Fitting a Minibinder to Ribosomal Protein bS20

An arginine stands out on one helix of the target, a long, positively charged side chain beside a nonpolar patch of proline, leucine and phenylalanine. The target is bacterial bS20, a protein of the small ribosomal subunit, and the site continues onto its lysine-rich final helix and tail.

The target sequence is: MANSRSAEKRVKVNRQKRARNISGKSALKTIVKKYEAALANDPTSAPAHLRQAFKALDQAAAKGIIHKNTASRKKSRLSKRLAKNA

The starting design, a 94-residue minibinder, is: SLVDEAVRIASNARSEKEIEKAVKLVLRQGSPSEIYEFARRVAKMKDKRLASKTLAFAYEYAKKKGFPEEIVEHIEMYLIAASASLKEEEEAAQ

Here is the predicted structure of the unmutated complex.
Amino acid sequence: MANSRSAEKRVKVNRQKRARNISGKSALKTIVKKYEAALANDPTSAPAHLRQAFKALDQAAAKGIIHKNTASRKKSRLSKRLAKNA
Amino acid sequence: SLVDEAVRIASNARSEKEIEKAVKLVLRQGSPSEIYEFARRVAKMKDKRLASKTLAFAYEYAKKKGFPEEIVEHIEMYLIAASASLKEEEEAAQ
């Protein structure tokens, strides 16, 4: 049975983990938005931004920030947009 | 233009030899921007199976010939895009 000091440490660690997950999801949004902007305004750079988005999605899945299936679905959606809009 | 001719050959290709002809025409003679335009236009073709086959050959050819990684990666991203579009079309037809 954990004592109160162990319980307090667990609360702090869980709070830090949630903050990192929120920050990681925000960073993913930024990277995806850069890709979407490139599709609209700079098609030549869009494939490079898509590759950056792939790396970020895979890294987030590996860190548990998002589920593996979520990363795969997002990669598929972003890829389809390159074929349509680039 | 070089890209216009290569895309015309690819879009009308009925054999692997014709696909190879289109790819070699642009990859051997084209600037990086011409190669990127070719890959982009092929990825947008209505026939997504032909698009995927053409981009797969271009990707493998560029790798074998030692093209700069930036060029190989651009082709790869369009190959992935065409393959995703093909999968979407197949799912919509069900």

All structures and outcomes here are predicted by computation, and none is measured in a laboratory.

The binder's fifth helix makes most of the starting contacts. Its Glu73 and Glu76 form salt bridges with that arginine, target Arg51, while its Met77, Tyr78, Ile80 and Ala81 cover nonpolar surface and its Glu88 pairs with target Lys84. Each step below mutates the binder, beginning from the best design so far.

What happens if glutamate 60 goes to tyrosine and glutamate 88 to lysine? The pair is predicted to be severely damaging. Binder Glu60 has no lasting target contact, but Glu88 lies against target Lys80 and pairs with Lys84, and the variant cannot be placed reliably on the target. A new lysine facing two others plausibly repels them, though the mutations are not tested separately.

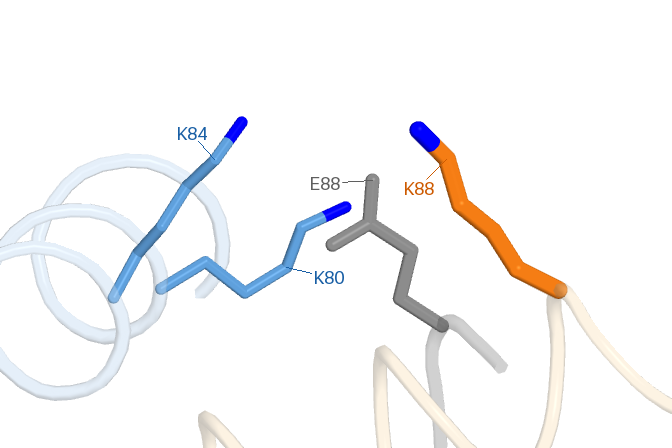
Glutamate 88 to lysine is shown near target Lys80 and Lys84, with the old side chain gray, the new one orange and the target's residues blue. Each close-up shows one of several predicted models, with close polar atoms joined by dashes; some don't hold up in repeat predictions, and the text doesn't count them.

How does the binder take arginine 40 to tryptophan together with lysine 44 to phenylalanine? It underperforms badly in silico. Both original side chains reach from the third helix to touch the target's terminal Ala86 and hydrogen-bond to its backbone. The variant has no dependable binding position, perhaps because bulky rings are poor substitutes for flexible hydrogen-bond donors at a chain end.

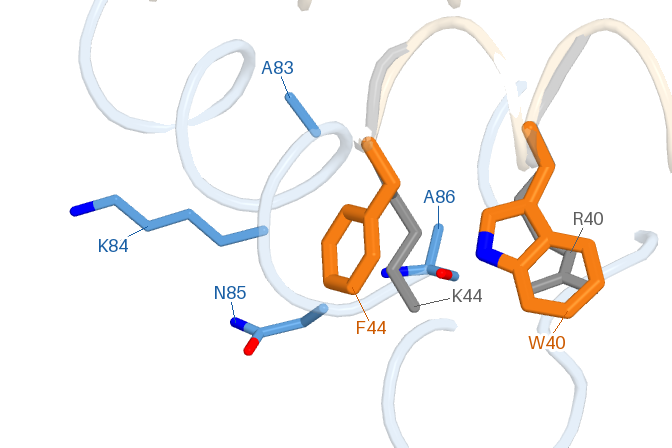
Arginine 40 to tryptophan and lysine 44 to phenylalanine are overlaid on the earlier pose, beside target Ala83, Lys84, Asn85 and Ala86.

What about arginine 40 to tyrosine alone? This mutation is predicted to be damaging. Where the arginine holds target Ala86, the tyrosine variant leaves the arrangement of the two proteins uncertain. Arginine's reach or charge may suit the target's tail better than an aromatic ring does.

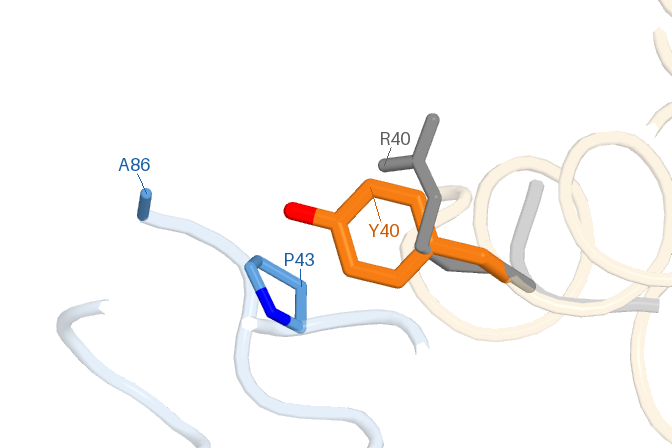
Arginine 40 to tyrosine is shown with target Pro43 and Ala86.

What follows from changing glutamate 76 to methionine and alanine 82 to glutamine? The design underperforms by a wide margin in silico. Methionine cannot keep the glutamate's salt bridge to target Arg51, and glutamine adds bulk where alanine only grazes target Ala83. No convincing complex emerges, and either mutation could be responsible.

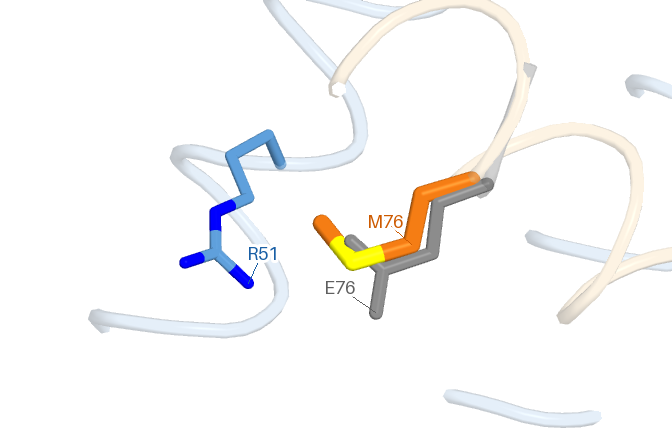
Glutamate 76 to methionine is shown with target Arg51.

How do phenylalanine 67 to lysine and glutamate 76 to arginine fare? Together they are predicted to be strongly advantageous, and both are carried forward in the best design so far. Binder position 67, in a loop, has no steady target contact before or after, and Arg76 gives up the salt bridge to target Arg51 without finding another partner.

Elsewhere, binder Lys44 moves its hydrogen bond from the backbone of target Ala86 to that of Lys84, and binder Lys48 gains one to the backbone of target Ala83. Binder Arg40 stops resting on target Ala86, and binder Glu88 loses its bridge to target Lys84. The rearranged hold on the tail may help, but the contacts do not clearly explain the gain or assign it to either mutation.

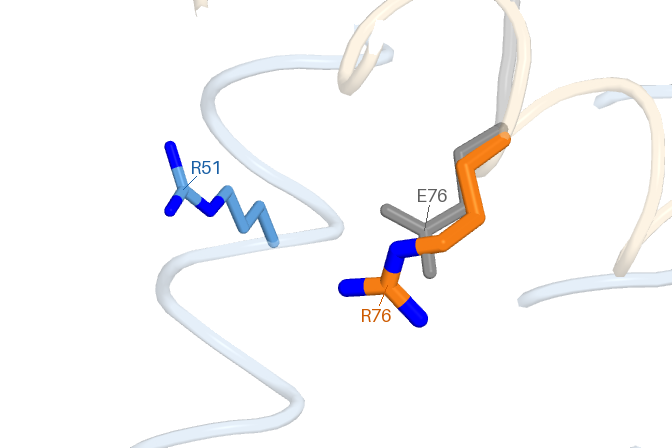
Glutamate 76 to arginine is shown with target Arg51.

What does serine 85 to aspartate do to this new design? It is predicted to be highly damaging. The serine only brushes target Lys80 and Ala83, whereas aspartate forms a salt bridge with Lys80. However, the binder shifts: its Lys44 and Lys48 lose their backbone hydrogen bonds, its Tyr78 leaves target Pro47, and its Arg76 approaches the like-charged target Lys75. The salt bridge and some new packing apparently cannot repay those costs.

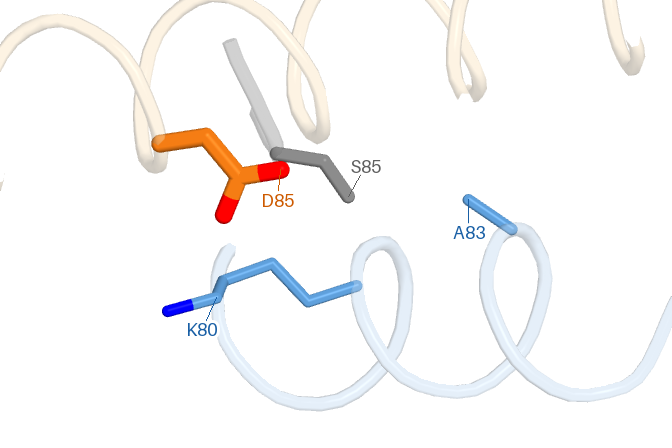
Serine 85 to aspartate is shown with target Lys80 and Ala83.

And if the step is alanine 82 to valine? The variant underperforms in silico. Valine, like alanine, scarcely reaches target Ala83. The binder's hydrogen bonds move from the backbone of target Ala83 and Lys84 back to Ala86, and its Glu88 loses a salt bridge with target Lys80. The extra bulk seems to unsettle neighboring contacts without adding packing of its own.

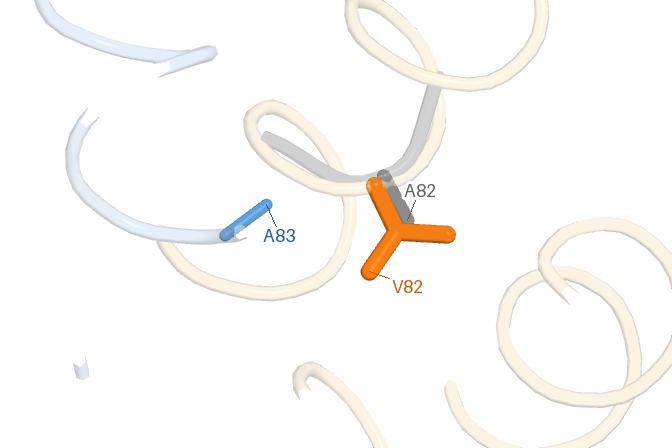
Alanine 82 to valine is shown with target Ala83.

What comes of alanine 81 to tryptophan? The predicted damage is severe. The alanine's methyl group nestles against target Ser79, Leu82 and Ala83, and with tryptophan the binder finds no reliable placement. The helices probably approach too closely here to admit a double ring.

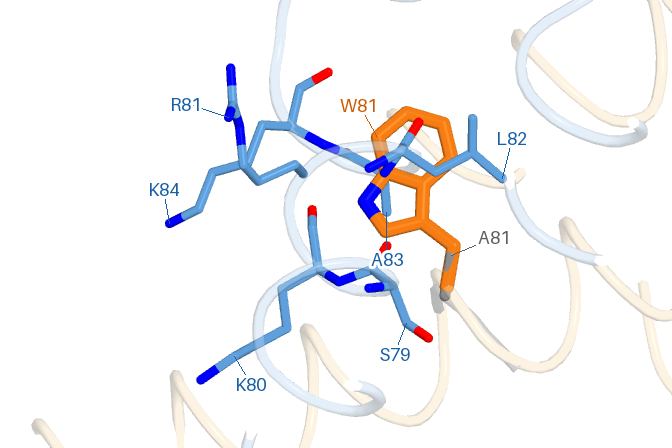
Alanine 81 to tryptophan is overlaid on the earlier pose, beside target Ser79 through Lys84.

How does histidine 74 to isoleucine compare? It greatly underperforms the best design so far in silico. Both side chains rest on target Pro47. Binder Tyr36 gains contacts with target Pro43, Thr44 and Pro47, while binder Lys44 loses its hydrogen bond to target Lys84. That loss may contribute, but the contacts do not account for so large a drop.

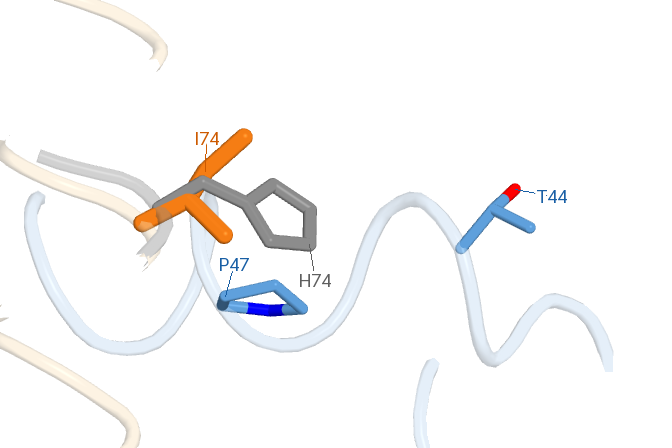
Histidine 74 to isoleucine is shown with target Thr44 and Pro47.

What is the effect of serine 85 to valine? This mutation is predicted to be advantageous, and it joins Lys67 and Arg76 in the best design so far. Serine's glancing contact gives way to packing against target Lys80 and Lys84. Binder Glu88 regains its salt bridge with target Lys84, although binder Ala81 loses contact with target Ala83. Lysine has a long hydrocarbon stem beneath its charged tip, and valine likely suits those stems, leaving the tips to Glu88.

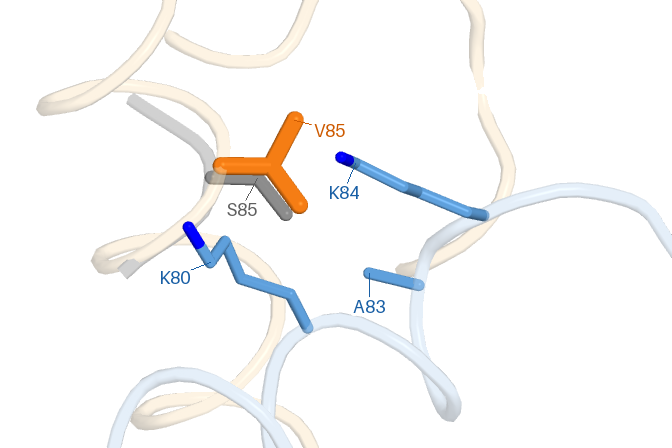
Serine 85 to valine is shown with target Lys80, Ala83 and Lys84.

Where do lysine 44 to phenylalanine and glutamate 73 to tyrosine lead? The combination underperforms in silico. Phenylalanine touches target Leu82, Ala83, Lys84 and Ala86, but cannot make lysine's hydrogen bond to the Lys84 backbone. Tyrosine still lies against target Arg51, without glutamate's salt bridge. Each mutation sacrifices a polar interaction, and the broader packing appears not to compensate.

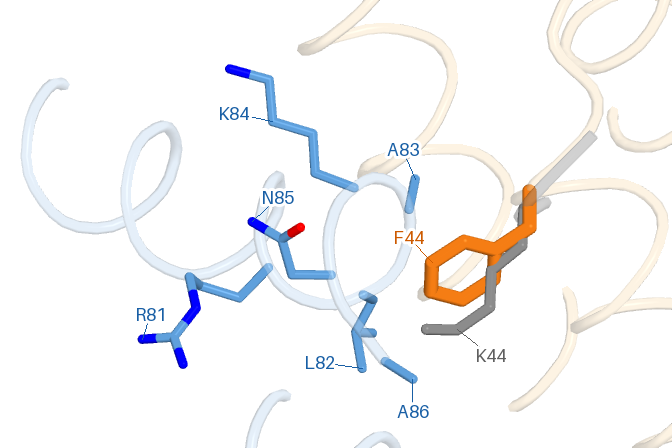
Lysine 44 to phenylalanine is shown with target Arg81 through Ala86.

What happens on changing tyrosine 78 to leucine? The mutation is predicted to be tolerated, with about the same result, and it is not kept. Leucine contacts target Pro47 and Leu82 just as tyrosine does, and binder Val85 adds a contact with target Ala83. Neither the aromatic ring nor its hydroxyl seems essential.

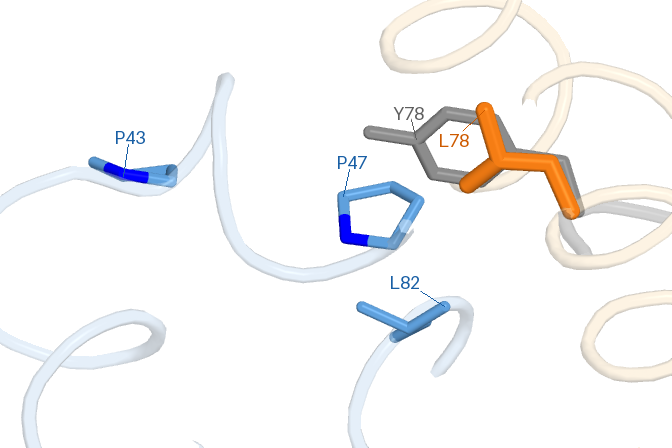
Tyrosine 78 to leucine is shown with target Pro43, Pro47 and Leu82.

And tyrosine 78 to isoleucine? This step is predicted to be very damaging. Isoleucine keeps target Pro47 but loses Leu82. Binder Lys44 slips from target Ala83 and Lys84 to Ala86, and binder Lys48 loses its hydrogen bond. Isoleucine matches leucine in size but branches nearer the backbone, so shape probably decides whether this position can span both target helices.

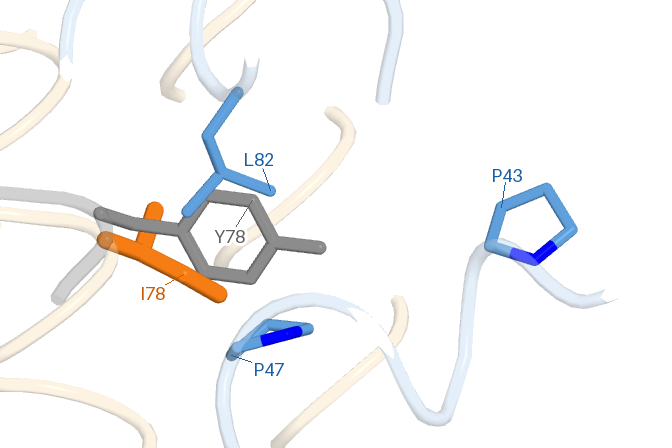
Tyrosine 78 to isoleucine is shown with target Pro43, Pro47 and Leu82.

How does the design respond to glutamate 69 to tyrosine? It performs about equally in silico, and the glutamate stays. Tyrosine makes no persistent target contact, and the salt bridges from binder positions 69 and 73 to target Arg51 both disappear. These charge pairs may add little, as often happens when water competes for them.

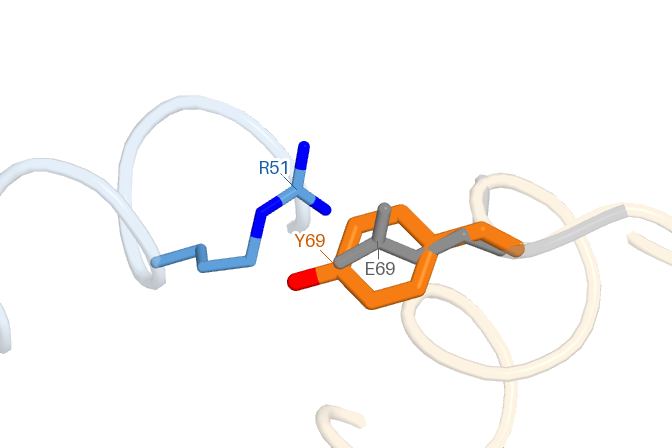
Glutamate 69 to tyrosine is shown with target Arg51.

What if glutamate 73 to tyrosine is paired with methionine 77 to arginine? Heavy damage is predicted. Binder Glu73 pairs with target Arg51, and binder Met77 sits among target Pro47, Leu50 and Arg51. With both replaced, no trustworthy complex is found. Putting a positive charge on a nonpolar patch beside another arginine is a likely cause, though that mutation is not tried alone.

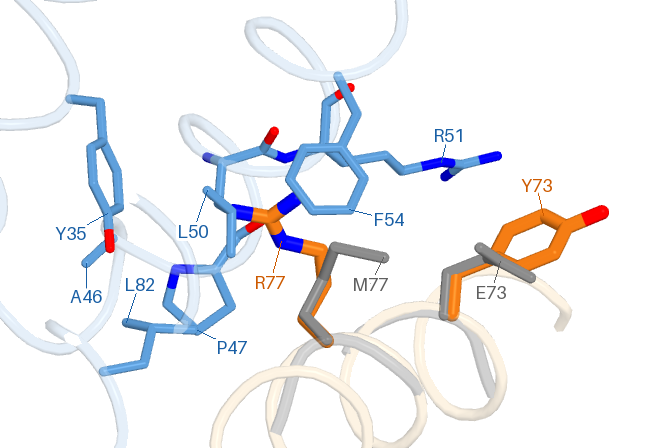
Glutamate 73 to tyrosine and methionine 77 to arginine are overlaid on the earlier pose, near target residues including Pro47, Leu50, Arg51 and Phe54.

How does alanine 81 to arginine turn out? It underperforms drastically in silico. Alanine fits against target Leu82, while the arginine variant has no well-defined docking position. Although more flexible than tryptophan, arginine is probably also too large, and it brings charge into mostly nonpolar surroundings.

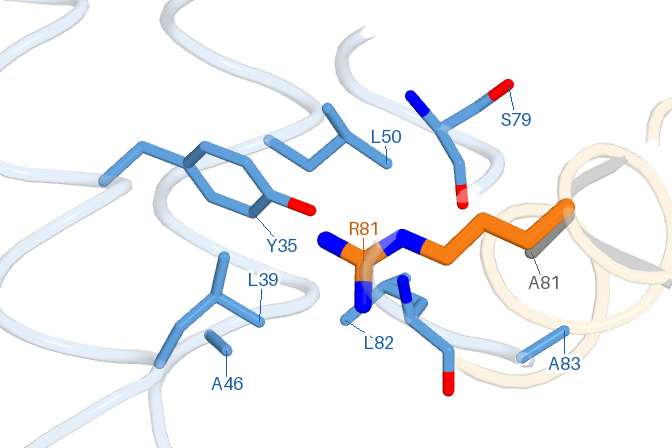
Alanine 81 to arginine is overlaid on the earlier pose, near target residues including Tyr35, Leu39, Leu50 and Leu82.

What does alanine 13 to proline bring? It is predicted to be tolerated, leaving the outcome essentially unchanged, and it is not adopted. Neither residue makes steady contact with the target, and this binder loop presumably accommodates proline's restricted backbone.

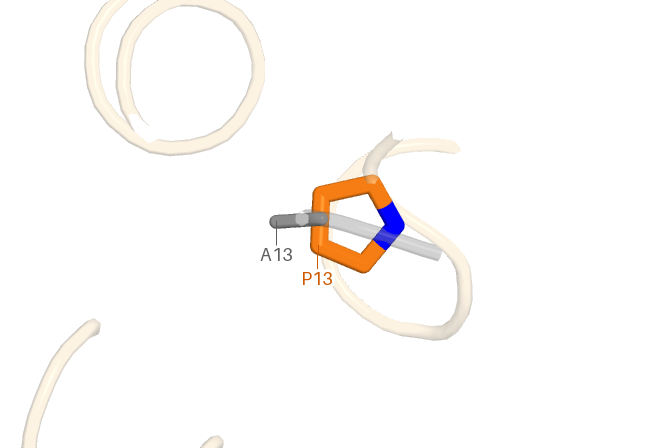
Alanine 13 to proline is shown, with no target residue near enough to draw.

What results from alanine 81 to isoleucine? The mutation is predicted to be severely damaging. Alanine's contact with target Leu82 gives way to a complex that cannot be modelled with confidence. Since aliphatic, aromatic and charged replacements all fare poorly, size is the likeliest constraint.

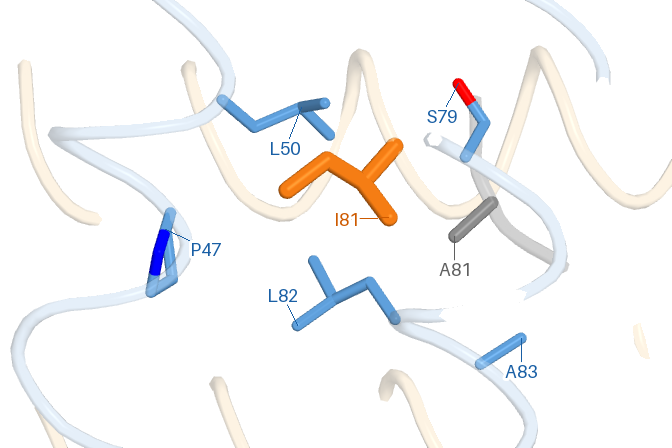
Alanine 81 to isoleucine is shown with target Pro47, Leu50, Ser79, Leu82 and Ala83.

The best design overall carries phenylalanine 67 to lysine, glutamate 76 to arginine and serine 85 to valine. It far outperforms the starting design in silico, and its interface is predicted with confidence.

Its sequence is: SLVDEAVRIASNARSEKEIEKAVKLVLRQGSPSEIYEFARRVAKMKDKRLASKTLAFAYEYAKKKGKPEEIVEHIRMYLIAASAVLKEEEEAAQ

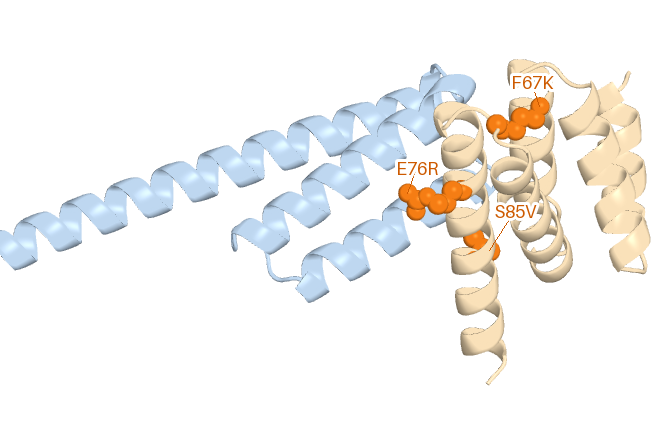
The whole final complex is shown with the target pale blue, the binder pale orange and the side chains that differ from the start as orange spheres.

Against bS20, the predictions favor a helix with a closely fitted nonpolar center. Binder Met77 covers target Pro47, Leu50 and Arg51, binder Ile80 meets target Phe54, and histidine is preferred to isoleucine at binder position 74. Position 78 does best with tyrosine or leucine, which reach both target Pro47 and Leu82, and alanine is favored at binder positions 81 and 82.

Toward the target's tail, the predictions favor binder Val85 against target Lys80 and Lys84, binder Glu88 to pair with their charges, and binder Lys44 and Lys48 to hydrogen-bond to the backbone. Salt bridges to target Arg51 look more dispensable. Binder Lys67 and Arg76 are supported only as a pair, and Arg76 ends up near the like-charged target Arg51, so their benefit remains unexplained. The predictions advise against added bulk at binder positions 81 and 82, isoleucine at 78 and aspartate at 85. Less certainly, because these come only in paired mutations, they also disfavor positive charge at 77 or 88 and phenylalanine at 44.